# Nanobody design against ClpB

The target is the ATP-dependent chaperone ClpB from Marinithermus hydrothermalis.

Target sequence, possibly a single domain of the protein: MMQGMQHLDQTLYYLGRTDKEGTLDLVYLQGPEGKLAVVFTTRAGSEKVRPLIPYEVGAGLVVYAAKDWRDKEVLFRLMWDQGARQYLVDLDPEAKGKVRVYTVEEALAYIESHKRNSSCL

Starting nanobody, numbered sequentially like the target: QVQLQESGGGLVQAGGSLRLTCALSERLKNVAALGWFRQPPGKEREFVASLFLKGDSTHYTDSVKGRFTISRDNAENTLYLQMNSLKTEDTAVYYCAALRLTLGSSGPNFTYWGQGTQVTVSS

Here is the predicted structure of the unmutated complex.
Amino acid sequence: MMQGMQHLDQTLYYLGRTDKEGTLDLVYLQGPEGKLAVVFTTRAGSEKVRPLIPYEVGAGLVVYAAKDWRDKEVLFRLMWDQGARQYLVDLDPEAKGKVRVYTVEEALAYIESHKRNSSCL
Amino acid sequence: QVQLQESGGGLVQAGGSLRLTCALSERLKNVAALGWFRQPPGKEREFVASLFLKGDSTHYTDSVKGRFTISRDNAENTLYLQMNSLKTEDTAVYYCAALRLTLGSSGPNFTYWGQGTQVTVSS
Repeated sequence: MMQGMQHLDQTLYYLGRTDKEGTLDLVYLQGPEGKLAVVFTTRAGSEKVRPLIPYEVGAGLVVYAAKDWRDKEVLFRLMWDQGARQYLVDLDPEAKGKVRVYTVEEALAYIESHKRNSSCL
Repeated sequence: QVQLQESGGGLVQAGGSLRLTCALSERLKNVAALGWFRQPPGKEREFVASLFLKGDSTHYTDSVKGRFTISRDNAENTLYLQMNSLKTEDTAVYYCAALRLTLGSSGPNFTYWGQGTQVTVSS
């Protein structure tokens, strides 16, 4: 079921850095037990978390945008390949309340269904 | 240097409750959040809940939303997971974890884990 995936209908922002081989290295909320990807619906939202990243890493990070469905497919497949199975939208460590955790698999299914529809044009 | 020790697991009937505890020996450095993961039998370890240390932000996987509550005490040495309305699919080994926000390639340089605590929910 793809309910609650409307964040995918807009530009998503994310933090990372390209290595020397051109491979994109993403920022995760992670520990030895597992990791979650993080994406944002605004560029400003993505900047709220940069100060939480260790200085030796945070200063060199780039905010990327995934605008079309192909960009989003590339992003979410990369998450999967890098071992993330879940992700957060608009992580704000100072906000109160409950925030939904999403699955990468459901996001990929949503993206695939919308890619097929838009390719008819 | 820092240890996370899980306790509070056990055998419980469906519909019952358990409270998991994660004890820390001291305050963690360079940690953005504390969280719980679980590994159901024959499945990959999955995220359950997290609590950000700077604020009150909490995050839950959909399958536990409304039933589980993550919290910490005011002494800041203990993380809890209150699990209500337990279902057989909640059966898993539960692990607490310290979480950093950083590049995937950097990985966690520290191992902060115990053996986990078994939760078994019978029908």

All structures and binding outcomes described here come from computational prediction, not from measurement.

## Step 1: L103→F

With L103→F in CDR3, the nanobody underperforms the starting design in silico by a wide margin. The leucine lies against the target's G16, R17, D25, V57 and L61, between strand and helix, while its backbone hydrogen-bonds to Q30. With phenylalanine, the model finds no reliable binding arrangement. Both side chains are hydrophobic, so the likely trouble is shape: a broad, rigid ring may not fit where a branched aliphatic group does. The starting sequence remains the working design.

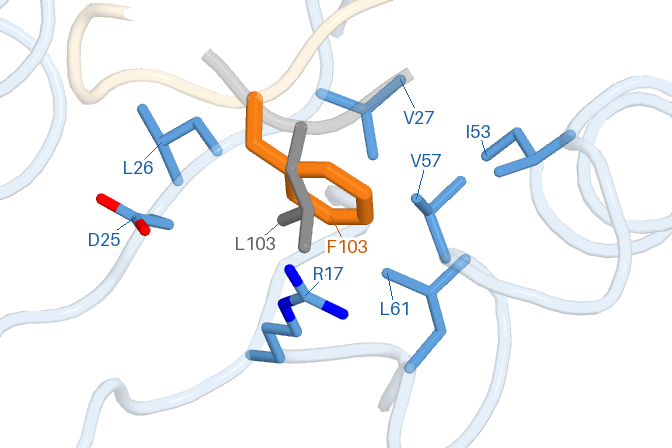
L103→F near target R17, D25, V57 and L61, with the old side chain in gray, the new one in orange and target residues in blue. In every panel, a dashed line is a polar contact in that particular model; the text follows the consensus of the predictions, so the two can differ.

## Step 2: L99→V

The CDR3 change L99→V underperforms badly in silico and is dropped. L99 rests on L29 and Q30 in a target strand, and the valine variant cannot be placed with confidence. Valine is a carbon shorter and branches right next to the backbone, so it may simply fail to reach that surface.

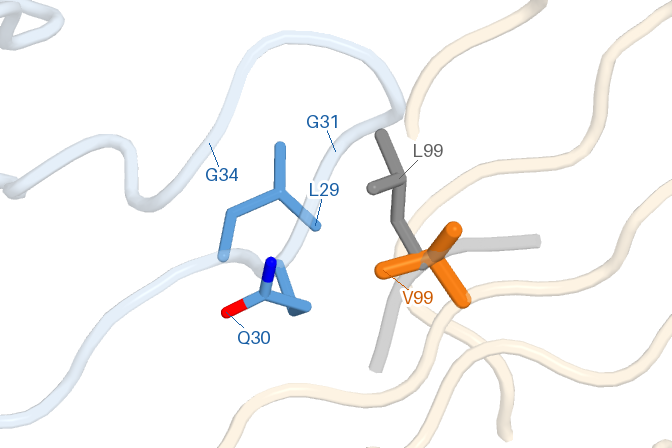
L99→V beside target L29, Q30, G31 and G34.

## Step 3: R100→E

Next comes R100→E, also in CDR3, which underperforms in silico. R100 engages the target through main-chain hydrogen bonding with Q30, something glutamate could in principle do too, yet the predicted complex becomes uncertain. The contacts don't explain this, though reversing the charge might alter how the loop is held. Arginine stays.

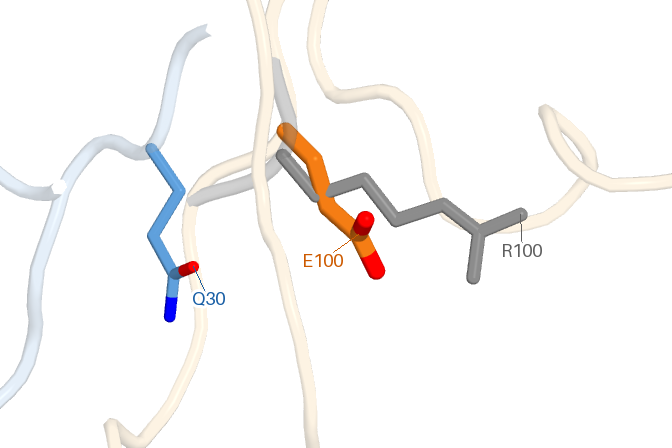
R100→E next to target Q30.

## Step 4: A32→Y and R100→E

Pairing A32→Y in CDR1 with R100→E in CDR3 gives a variant that strongly underperforms in silico. A32 only grazes the target's L29, R100 pairs its backbone with Q30, and the double variant has no dependable docked structure. Tyrosine may add crowding to a charge reversal that is already unfavorable alone. Neither change is kept.

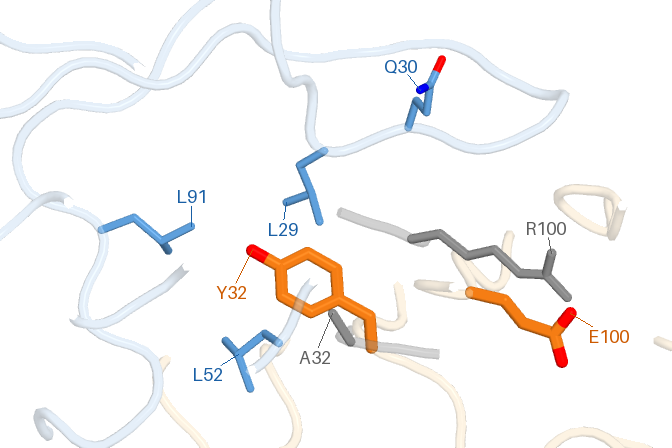
A32→Y and R100→E, superposed on the working design's pose, with target L29, Q30, L52 and L91.

## Step 5: H59→L

In CDR2, H59→L outperforms the working design in silico. Histidine sits on a hydrophobic patch made of the target's L88, L91 and V99, and leucine keeps L88 and V99 while letting go of L91. Nearby, the binder's K54 now leans on target L52, and S57 hydrogen-bonds to the backbone of target D92, although D62 stops packing against target R100. A nonpolar side chain plausibly suits this patch, but the benefit could equally come from the way CDR2 resettles. L59 is carried forward.

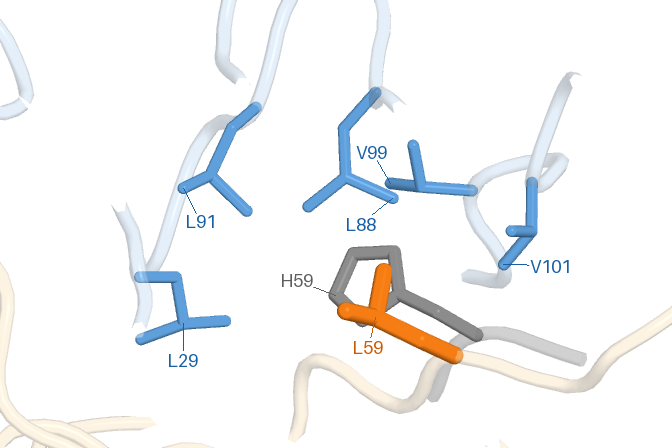
H59→L among target L29, L88, L91, V99 and V101.

## Step 6: S57→G and G104→K

Together, S57→G in CDR2 and G104→K in CDR3 underperform in silico. Glycine at 57 gives up the serine's hydrogen bond to target D92 and its packing on P93, and merely brushes the neighboring loop. Lysine at 104 makes a salt bridge with target D25, but the backbone hydrogen bonds that glycine made to D25 and L26 disappear.

The whole nanobody shifts, and framework residues F37 and R45 lose their packing at the target's E33 turn. New charge pairs, including binder R100 with target E56, apparently don't make up for that. The cost cannot be divided between the changes, and both are discarded.

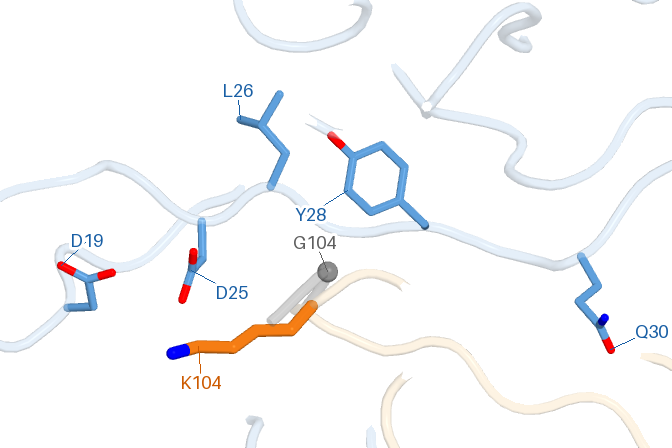
G104→K near target D19, D25, L26, Y28 and Q30.

## Step 7: T102→V

T102→V, in CDR3, underperforms the working design in silico. Valine is nearly the same shape as threonine and preserves main-chain pairing with the target's Y28, but the hydrogen bond from this residue's backbone to target Q30 is lost. Farther off, the binder's F37, K54 and D56 also lose packing. Since the missing bond belongs to the backbone, the hydroxyl probably acts indirectly, perhaps by steadying the loop. Threonine is retained.

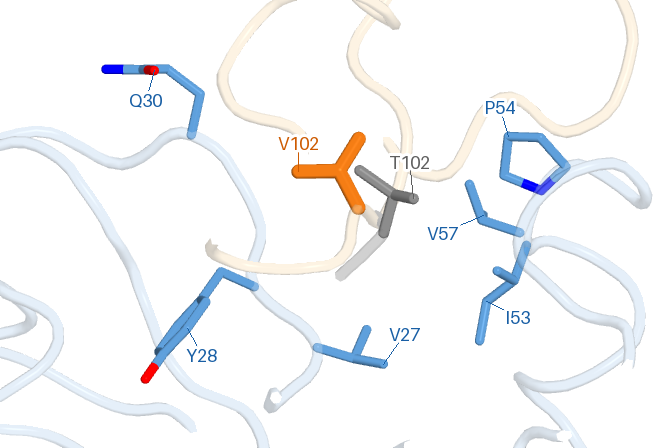
T102→V with target V27, Y28, Q30, I53, P54 and V57.

## Step 8: A33→L

The variant carrying A33→L in CDR1 underperforms in silico. Alanine scarcely reaches the target's L29, and leucine packs properly against it. But the binder's F52 loses that same L29, while F37 and F47 come away from target G34 and L36, and new contacts at D92, P51 and P32 do not appear to compensate. The larger side chain seems to win its place by displacing its neighbors, so A33 stays.

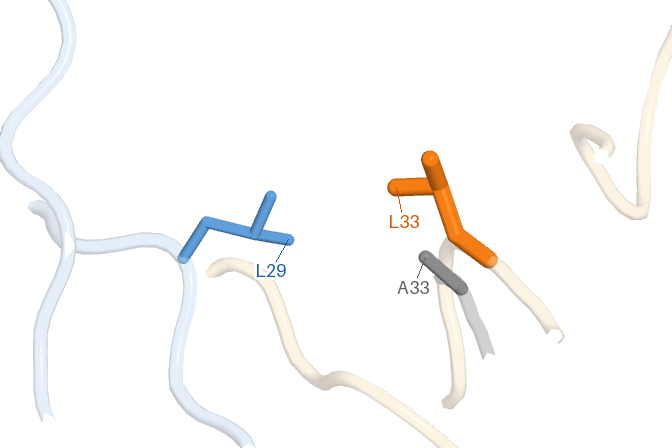
A33→L facing target L29.

## Step 9: F52→M

With F52→M in CDR2, the nanobody outperforms the working design in silico by a large margin. Phenylalanine touches the target's L29, L52, L91 and P93, whereas methionine keeps only L91. Around it, the binder's D56 gains main-chain hydrogen bonding with target A95, F47 packs on Q86, and L59 moves from V99 to V101. S57 gives up its contacts with target D92 and P93.

A reasonable reading is that the ring holds CDR2 in a less favorable position, and a slimmer, flexible hydrophobic chain lets it settle against the target's loop. How much a side chain touches is evidently a poor guide to how well it fits. M52 joins the working design.

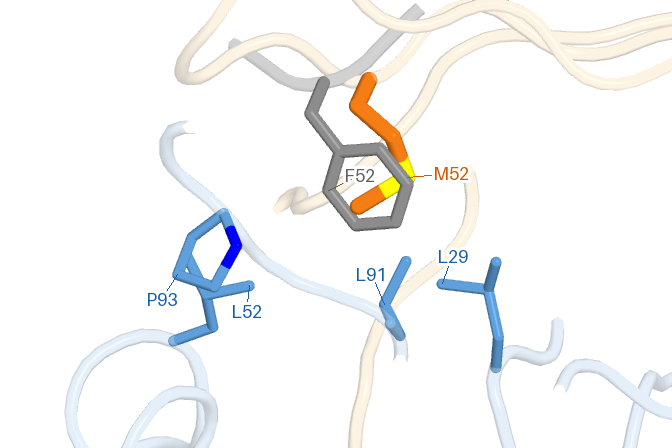
F52→M amid target L29, L52, L91 and P93.

## Step 10: K29→P and L59→H

This step combines K29→P in CDR1 with L59→H, restoring the original CDR2 residue, and the pair outperforms in silico. Neither lysine nor proline at 29 makes lasting contact with the target. Histidine at 59 packs on target L88 and V99, where leucine had L88 and V101. The binder's S57 gains packing on A95, and Y95 loses the target's E33.

Proline might stiffen CDR1, or histidine might fit better now that position 52 is methionine, but neither idea is tested separately. The earlier advantage of leucine should therefore not be taken as a general rule. Both changes are carried forward.

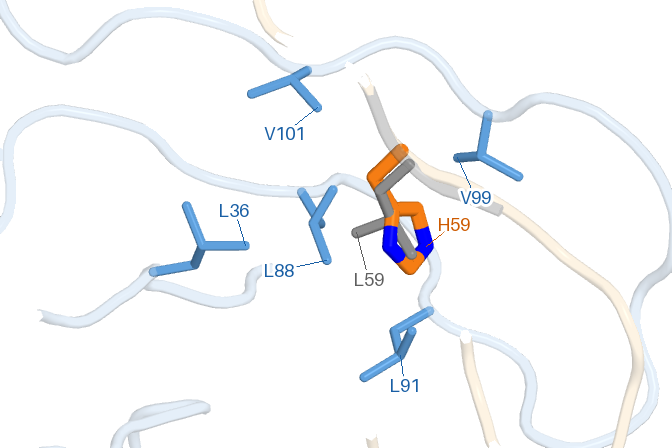
L59→H near target L36, L88, L91, V99 and V101.

## Step 11: R100→M and L103→Y

The CDR3 pair R100→M and L103→Y underperforms severely in silico. No trustworthy complex emerges to replace the backbone pairing of R100 with target Q30, or the seat of L103 near V57 and L61. Tyrosine may meet the same shape problem inferred for phenylalanine in step 1, although losing the arginine could also contribute. The working design is unchanged.

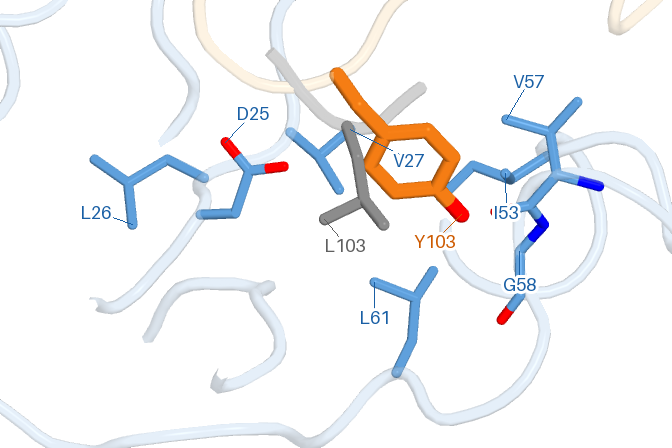
L103→Y beside target D25, V27, I53, V57 and L61.

## Step 12: L101→F and L103→F

Making both L101→F and L103→F in CDR3 yields a design that underperforms heavily in silico. L101 sits in a hydrophobic pocket between the target's strands and helix, lined by V27, L29, V38, V49, L52, I53 and L91, and L103 occupies the adjacent site. With rings at both positions, the model cannot settle on a binding mode. L103→F was already damaging alone, so this says little about position 101. Both leucines stay.

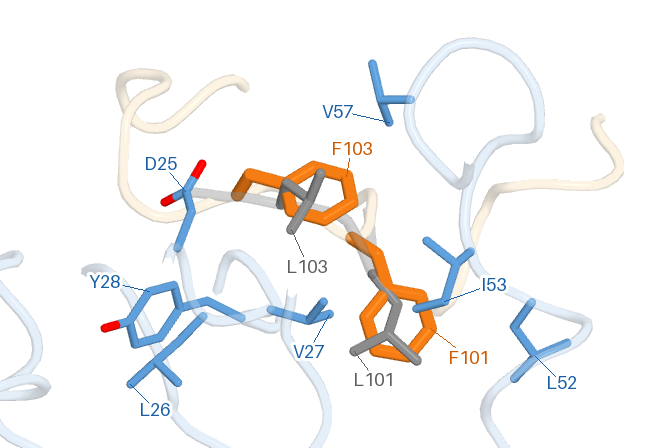
L101→F and L103→F with target D25, V27, Y28, L52, I53 and V57.

## Step 13: A32→Y

On its own, the CDR1 change A32→Y greatly underperforms in silico and is set aside. Alanine makes only glancing contact with target L29, and tyrosine leaves the nanobody without a convincing placement. As the effect appears without the R100→E of step 4, tyrosine is enough to cause it here. Light contact need not mean spare room: the ring may collide with the target or with the binder's own loops.

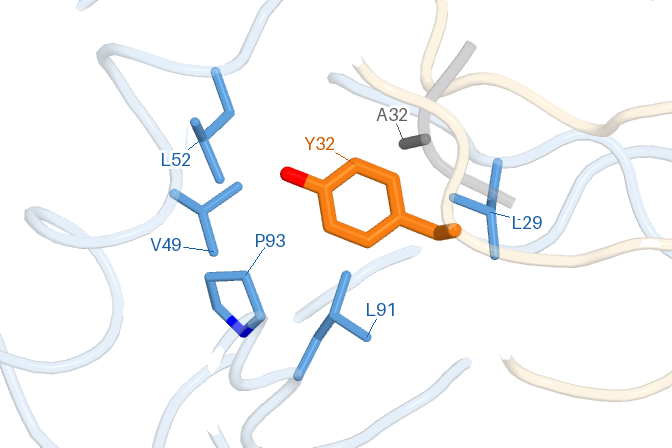
A32→Y near target L29, V49, L52, L91 and P93.

## Step 14: S57→T and A97→V

S57→T in CDR2, combined with A97→V at the base of CDR3, underperforms markedly in silico. S57 lies on the target's A95 and K96 and pairs its backbone with A95, while A97 sits against target E33. The variant's docking is too uncertain to interpret. Each change adds a branch close to the main chain, which a snug site may not accept, but either could be responsible. Neither is adopted.

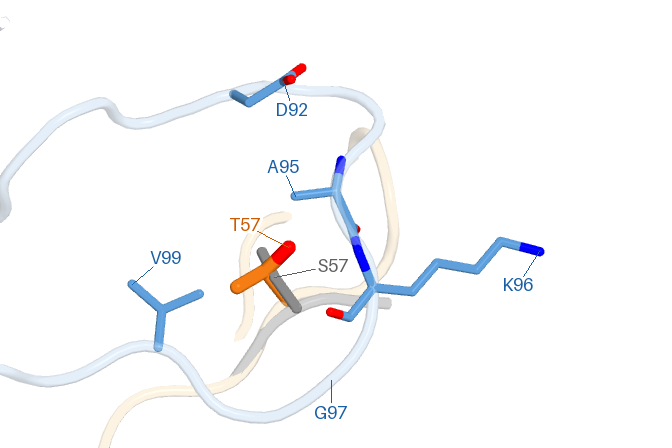
S57→T, superposed on the working design's pose, with target D92, A95, K96, G97 and V99.

## Step 15: L101→F

Tested alone, L101→F in CDR3 underperforms the working design by a long way in silico. The leucine's extensive packing, from target V27 and L29 across to V49, L52 and I53, gives way to a complex the model cannot define. This isolates what step 12 could not: position 101 also rejects phenylalanine, probably because leucine already fills the pocket. L101 remains.

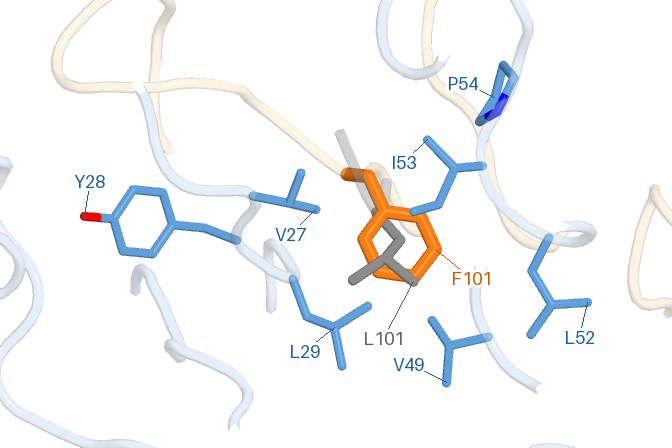
L101→F among target V27, Y28, L29, V49, L52 and I53.

## Step 16: T102→L and T111→D

With T102→L and T111→D, both in CDR3, the design underperforms sharply in silico. Like valine before it, leucine at 102 keeps the main-chain pairing with target Y28 and loses the backbone hydrogen bond to Q30. Position 111 has no persistent target contact with either side chain. In the framework, F47 and T61 both let go of target Q86. The repeated loss at Q30 suggests that threonine supports the local geometry, though the aspartate may share the blame. Both changes are dropped.

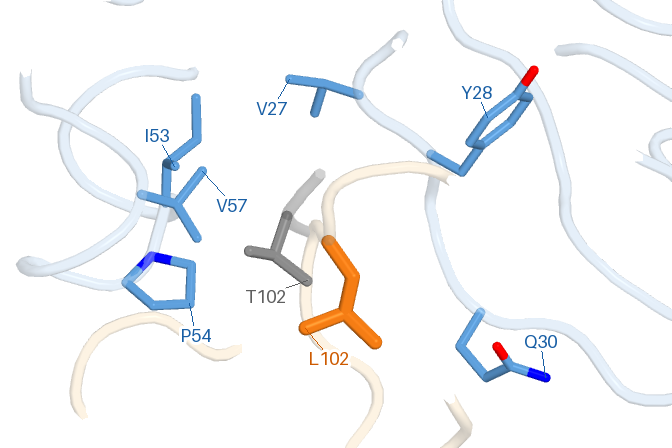
T102→L beside target V27, Y28, Q30, I53, P54 and V57.

## Step 17: S57→R

In CDR2, S57→R underperforms substantially in silico. Arginine keeps the backbone pairing and packing with target A95, trades K96 for V99, and reaches a hydrogen bond to the backbone of D90. The binder also gains contacts through M52 and Y60, and a salt bridge from D62 to target R100. These contacts don't account for the outcome, though confining a long, charged side chain may carry a cost. Serine is kept.

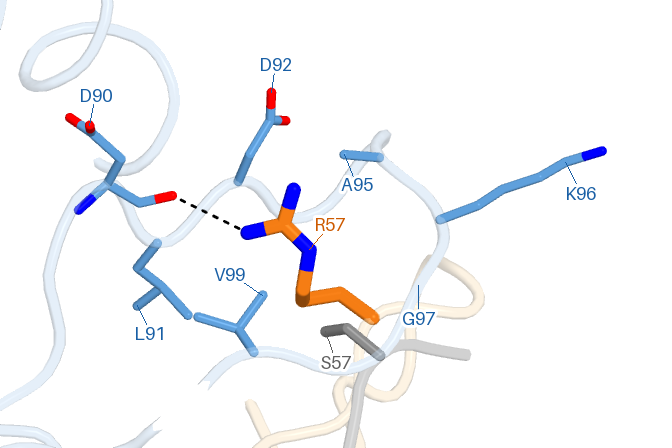
S57→R with target D90, L91, D92, A95, K96 and V99.

## Step 18: G55→T

The CDR2 change G55→T underperforms in silico. Glycine makes main-chain hydrogen bonding with the target's P93, which threonine exchanges for packing on E94 and A95. The binder's S57 loses its hold on A95 and bonds to the backbone of G97 instead, while Y60 leaves target K98 and F47 gains a backbone bond to Q86. Glycine probably allows a turn that keeps CDR2 aligned with the target loop, and it stays.

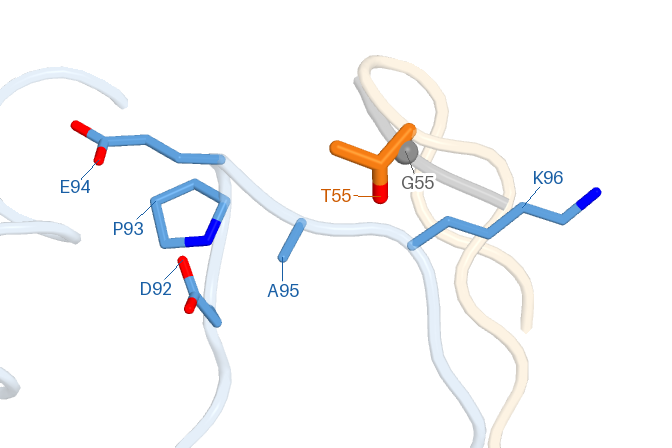
G55→T against target D92, P93, E94, A95 and K96.

## What this target wants from a binder

The best design is the one from step 10, which differs from the start by K29→P and F52→M. It far outperforms the starting nanobody in silico, and its interface is predicted with confidence.

Final sequence: QVQLQESGGGLVQAGGSLRLTCALSERLPNVAALGWFRQPPGKEREFVASLMLKGDSTHYTDSVKGRFTISRDNAENTLYLQMNSLKTEDTAVYYCAALRLTLGSSGPNFTYWGQGTQVTVSS

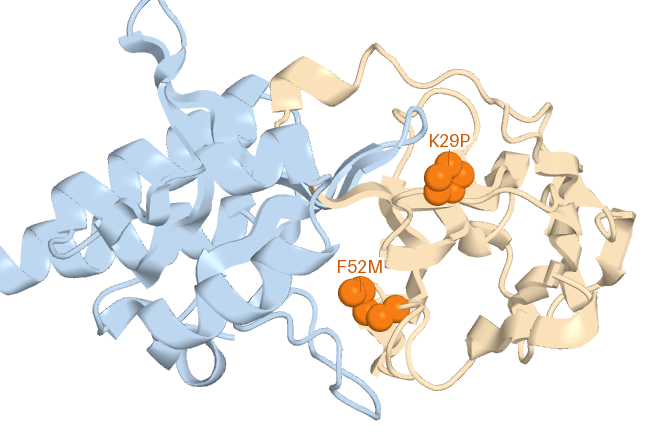
The final complex, with the target in pale blue, the binder in pale orange and the side chains that differ from the start as orange spheres.

The predictions favor a CDR3 that runs along the target's strand from D25 to Q30, held by backbone hydrogen bonds from R100, T102, L103, G104 and S105. Leucine is preferred at binder positions 99, 101 and 103, with L101 filling the pocket between strands and helix. Arginine at 100, threonine at 102 and glycine at 104 are best left in place, although the glycine was only changed as part of a pair.

In CDR2, the modelled preference is for a flexible hydrophobic methionine at 52 against target L91, and for small residues, G55 and S57, in a stretch that pairs its backbone with the target's P93 to V99 loop. Position 59 covers target L88 and V99 with either histidine or leucine. The framework contributes too, though it was never varied: F37 and R45 meet the target's E33 turn, F47 lies on L36, Q86 and V101, and E44 pairs with R85.

The predictions argue against aromatic rings at binder positions 32, 101 and 103, a shorter side chain at 99, extra bulk at 33, 55 or 57, and a negative charge at 100. They also disfavor giving up backbone hydrogen bonds to the target's D25 to Q30 strand for added packing or a salt bridge.